The starting design is a 118-residue nanobody (VHH) modelled against a helical surface of a TIGR02301 family protein from Methylobacterium. The target sequence may represent a single domain of that protein.

Target sequence: MHHRRNVTTRHAASLWAAAVIVLVAATAQGQEAPDVPAPKRNAAKLAGLVGFVNINCDKLRTDQDRFKSVIRSMGVDPDELDRDALLLQAQSYLAAYQKDVPGSCQKADELFGRSGRIIPGVFLAR

Starting design: EVQLVESGGGLVQAGGSLRLSCAASGSISSSLAMRWYRQAPGKQRELVASIFFNGRTDYVDSVKGRFTISRDNAENTLYLQMNSLKPEDTAVYYCWDKRRLYSSESYWGQGTQVTVSS

All structures and outcomes here are computed predictions, untested by experiment. Residues are numbered sequentially along each chain, not by an antibody scheme.

In the binder's CDR3 loop, L101 rests against target A47, G51, L87 and A90, Y102 lies against target V50, F67, K68 and D82, and R100 forms a salt bridge with target D82. Target I55 is met by binder L32 in CDR1, F52 in CDR2 and K98 in CDR3, and its backbone accepts a hydrogen bond from binder R35. Binder F53 leans on target Q91. This design is the first baseline, meaning the best design so far, from which each variant is made.

## Variant 1: R35Y+L101I

With R35Y+L101I, the binder is predicted to bind the target less readily. Tyrosine replaces the arginine that hydrogen-bonds to target I55, and isoleucine moves a branch closer to the backbone where leucine meets target A47, G51, L87 and A90. The variant has no reliable pose, and neither mutation can be singled out. Both are dropped.

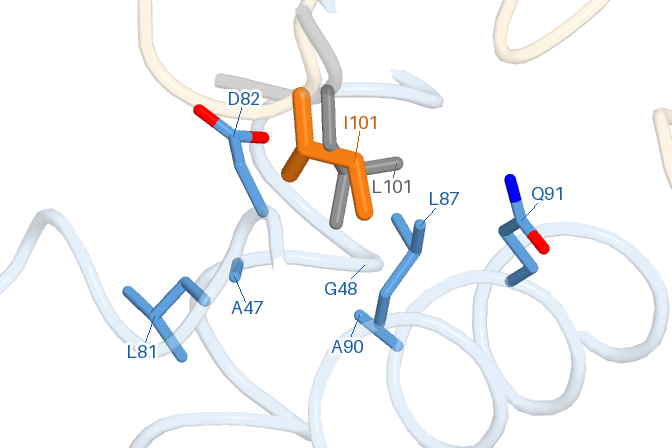
Binder L101I near target A47, D82, L87 and A90, with the old side chain gray, the new one orange and target residues blue. Throughout, dashed lines are the polar contacts of just the one model drawn; the text follows the consensus of the predictions, so the two can differ.

## Variant 2: Y102L

Y102L is expected to strengthen the complex with the target. This CDR3 position keeps its packing against target F67 and its backbone hydrogen bond to target Q64. It exchanges contacts with target V50, K68 and D82 for A47 and L81, and gives up hydrogen bonds to target N54 and P78. A compact fit among nonpolar residues apparently outweighs those polar interactions. Y102L enters the baseline.

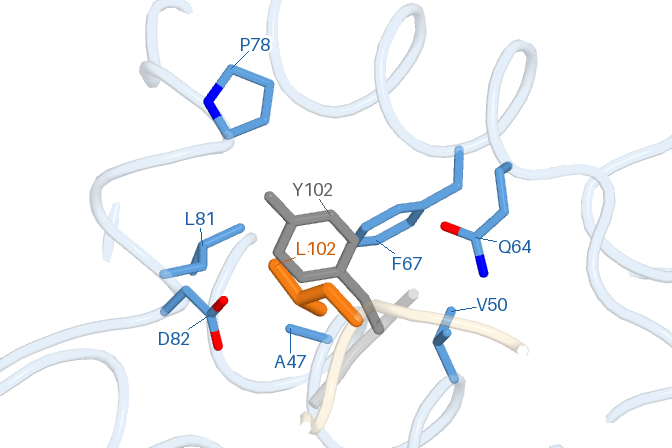
Binder Y102L among target A47, V50, Q64, F67 and L81.

## Variant 3: L102F

Relative to the baseline, L102F seems to disfavor complex formation in the model. Phenylalanine retains the contacts with target Q64, F67 and L81, but leaves A47 and touches V50 and D82, as tyrosine does. Both aromatic residues fare worse than leucine, suggesting that a ring is too bulky or rigid to settle beside target A47. Leucine stays.

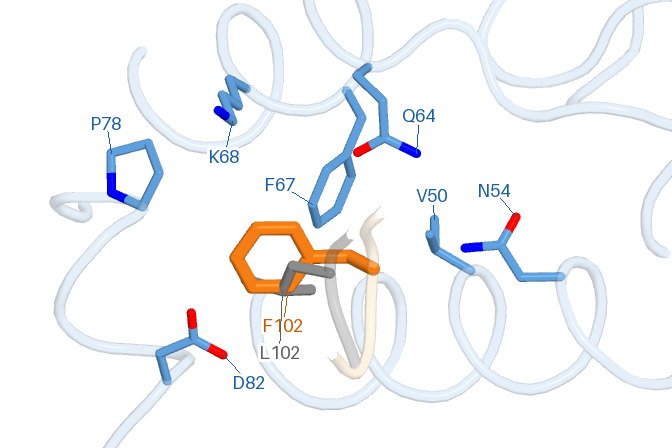
Binder L102F beside target V50, Q64, F67 and D82.

## Variant 4: F52L

After F52L, the binder is predicted to bind more tightly. This CDR2 side chain shifts from target I55 to L94 while staying against Q98. Elsewhere, binder R35 gains a hydrogen bond to target N56, binder W96 meets target I55, and binder L102 reaches target V50. The smaller side chain may let the whole binding face seat more closely. F52L joins Y102L in the baseline.

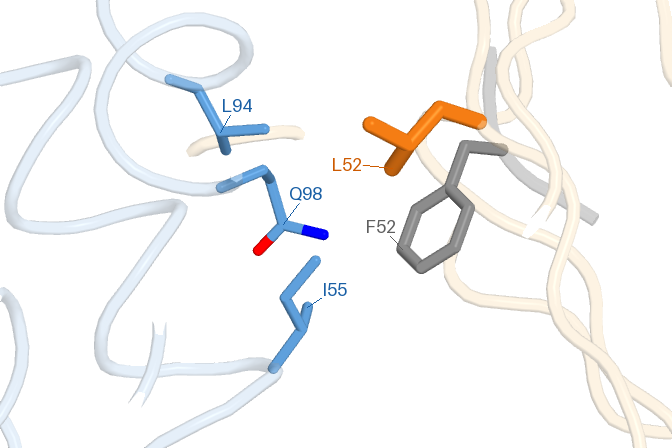
Binder F52L with target I55, L94 and Q98.

## Variant 5: L101V

The L101V mutation greatly hurts predicted binding. In the baseline, this CDR3 leucine spans target A47, G51 and L87, whereas valine reaches only L87. Binder R35 also loses its hydrogen bond to target N56, and binder L102 comes against target D82. Alanine and glycine leave a hollow on a helix surface, which the shorter, beta-branched valine probably cannot fill. L101 is retained.

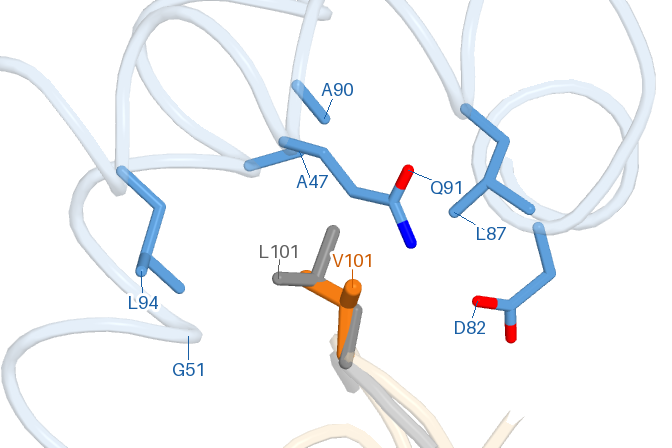
Binder L101V facing target A47, G51, L87 and A90.

## Variant 6: R35I

Predicted affinity is severely compromised by R35I. The CDR1 arginine hydrogen-bonds to target N56 and the backbone of target I55, which a short hydrocarbon side chain cannot do. Losing these bonds is a plausible cause, although the variant cannot be placed reliably enough to confirm it. The baseline keeps R35.

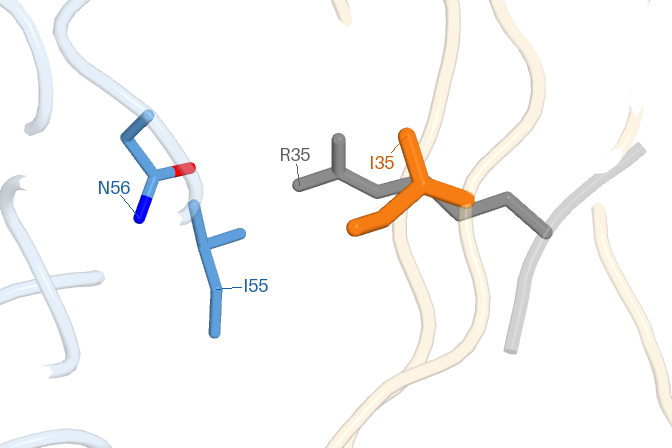
Binder R35I next to target I55 and N56.

## Variant 7: R35D+R56Y

With R35D+R56Y, the modelled binder engages the target far less readily. Aspartate lacks the reach and hydrogen-bond donors that binder R35 offers target I55 and N56, while tyrosine replaces a CDR2 arginine lying against target Q98. No dependable pose emerges. The result is consistent with a need for R35, but the share due to R56Y is unknown. Neither mutation is kept.

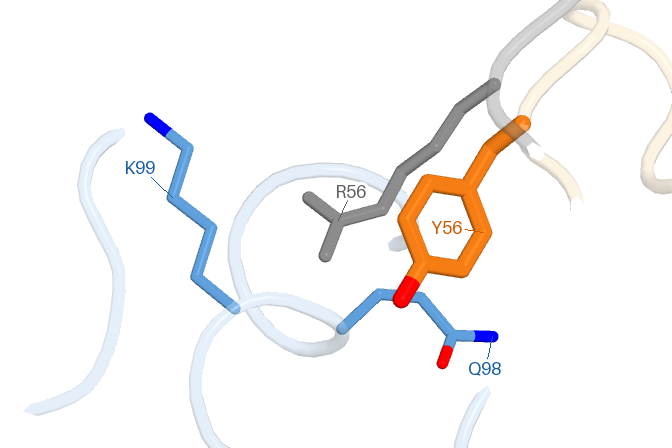
Binder R56Y alongside target Q98 and K99.

## Variant 8: F53H

F53H is expected to weaken the complex substantially. Histidine rests on target Q91 just as the CDR2 phenylalanine does, and binder L52 even gains a contact with target A95, so the contacts do not explain the loss. A smaller, more polar ring may cover this surface less well. The baseline is unchanged.

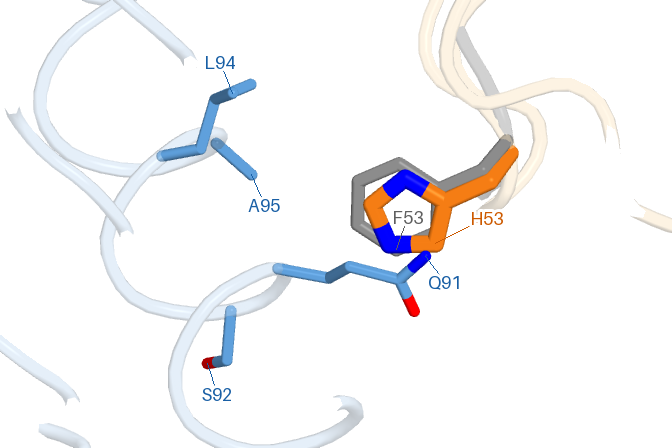
Binder F53H near target Q91, S92, L94 and A95.

## Variant 9: L102E

Relative to the baseline, L102E is computed to strongly disfavor complex formation. Glutamate still touches target F67, but loses leucine's packing against target A47 and V50 and its backbone hydrogen bond to Q64. Its negative charge also lies close to target D82, so repulsion probably compounds the lost packing. Binder L101 leaves target A47, and new contacts with target N54 and I55 elsewhere do not compensate. The mutation is discarded.

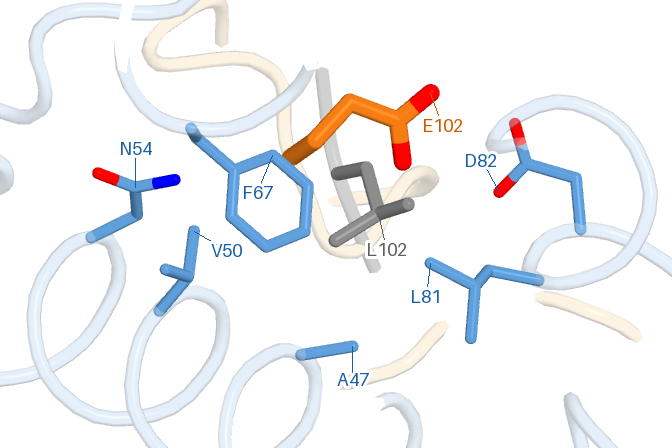
Binder L102E among target A47, V50, F67 and D82.

## Variant 10: A33V+F53G

After A33V+F53G, the binder is predicted to bind much more loosely. Valine enlarges a CDR1 residue that only grazes target I55, and glycine removes the ring that covers target Q91. Crowding, lost packing or a more flexible CDR2 could each contribute, but the pose is uncertain and the mutations are not tested separately. Both are dropped.

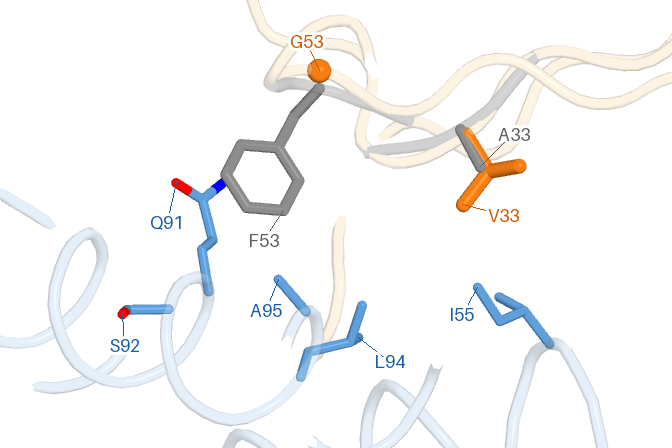
Binder A33V+F53G, overlaid on the baseline pose, with target I55, Q91, S92 and L94.

## Variant 11: F53Y+S104R

The F53Y+S104R pair helps predicted binding. Tyrosine preserves the ring's packing against target Q91, and its hydroxyl adds hydrogen bonds to the backbone of target Q91 and S92. In CDR3, arginine reaches target Q64 from a position where serine has no consistent contact. Binder L52 also gains target A95, and binder L101 gains target L94. Either mutation could account for the improvement, and both enter the baseline.

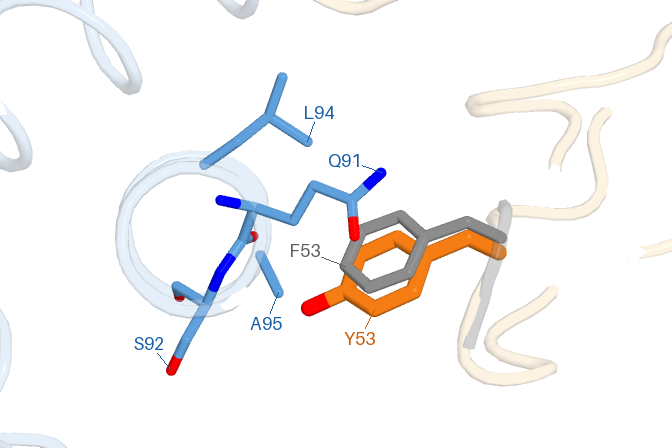
Binder F53Y near target Q91, S92, L94 and A95.

## Variant 12: L52F+L101I

Computed affinity is heavily compromised by L52F+L101I. In the baseline, binder L52 lies against target L94, A95 and Q98, while binder L101 sits among target A47, G51, L87, A90 and L94. The new contacts cannot be assigned with confidence. Variant 4 already favors leucine over phenylalanine at binder position 52, and variants 1 and 5 suggest that beta branching suits position 101 poorly, so both mutations may contribute. Both leucines stay.

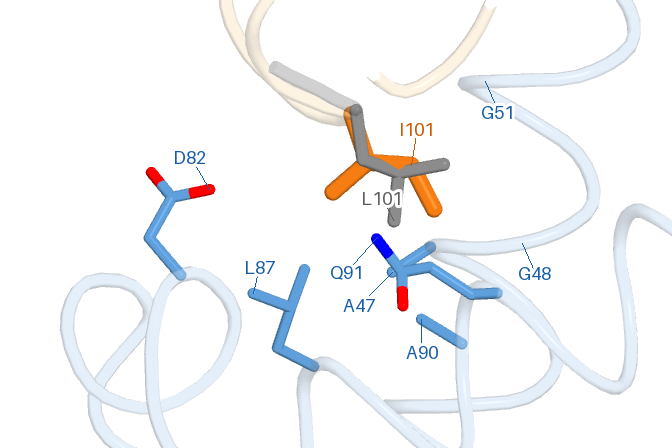
Binder L101I facing target A47, G51, L87 and A90.

## Variant 13: L32W+L102F

With L32W+L102F, the binder is predicted to bind far less readily. Aromatic rings replace the CDR1 leucine that touches target L94 and the CDR3 leucine among target A47, V50, F67 and L81. The model finds no convincing placement. L102F is unfavorable alone in variant 3, so any added cost of tryptophan remains uncertain. Neither is carried forward.

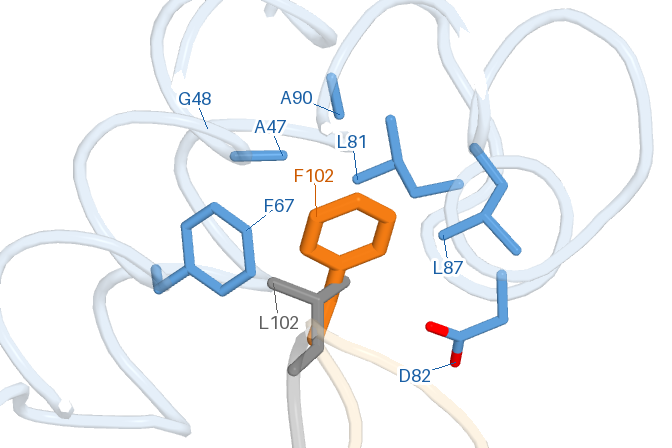
Binder L102F beside target A47, F67, L81 and D82.

## Variant 14: L32W+N54S

L32W+N54S is expected to weaken the complex sharply. Tryptophan again replaces the leucine against target L94, while serine shortens binder N54, a CDR2 residue that merely brushes target A95. The pose is unresolved. Two poor outcomes with L32W suggest limited room at that position, though no variant isolates it. The baseline stands.

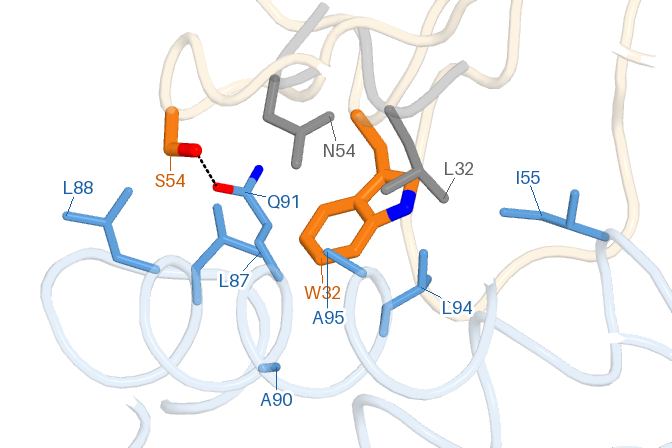
Binder L32W+N54S with target I55, Q91, L94 and A95.

## Variant 15: L32S+L52T

Relative to the baseline, L32S+L52T is predicted to greatly disfavor complex formation. Both binder leucines contact target L94, and L52 also covers target A95 and Q98. Smaller, polar replacements probably strip away this nonpolar cover, although there is no trustworthy pose to show it or any way to divide the effect. Both are dropped.

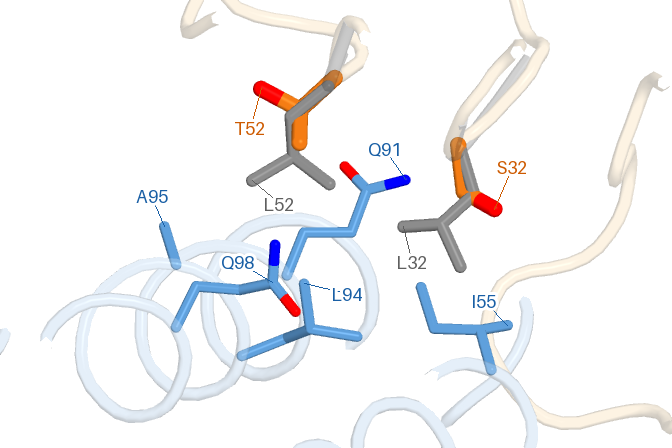
Binder L32S+L52T, overlaid on the baseline pose, with target I55, L94, A95 and Q98.

## Final design and target preferences

The best design is variant 11, which carries F52L+F53Y+Y102L+S104R. It is predicted to bind far better than the starting design, and its interface is modelled with moderate confidence.

Final design: EVQLVESGGGLVQAGGSLRLSCAASGSISSSLAMRWYRQAPGKQRELVASILYNGRTDYVDSVKGRFTISRDNAENTLYLQMNSLKPEDTAVYYCWDKRRLLSRESYWGQGTQVTVSS

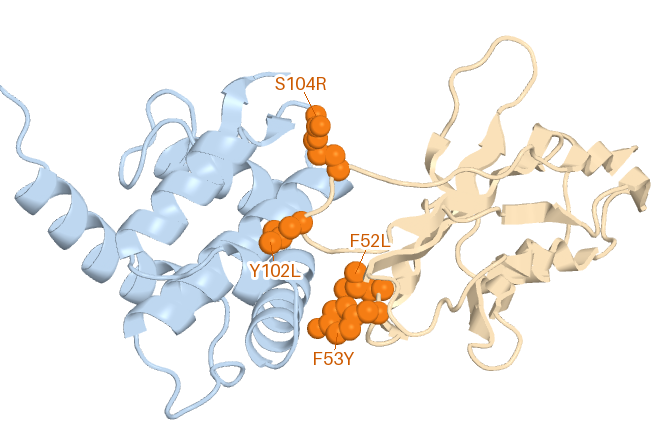
The final complex, with the target pale blue, the binder pale orange and side chains that differ from the start as orange spheres.

The predictions favor a binder that meets these helices with leucines. Binder L101 covers the surface around target A47, G51 and L87, binder L102 fits among target A47, V50, F67 and L81, and binder L32 and L52 share target L94. Single mutations support leucine at positions 52, 101 and 102, whereas the evidence for position 32 comes only from pairs.

Around this core, they favor a long hydrogen-bond donor at binder position 35, where arginine reaches target I55 and N56, and a six-membered aromatic ring at binder position 53 against target Q91. Tyrosine there, combined with binder R104 near target Q64, fares best. Binder W96 and K98 contact target I55 and binder R100 pairs with target D82, but no variant tests them.

The predictions argue against aromatic rings at binder positions 52 and 102, negative charge at 102 beside target D82, shorter or beta-branched residues at 101, histidine at 53 and loss of R35. More tentatively, they also disfavor tryptophan at 32 and small polar residues at 32 and 52 together.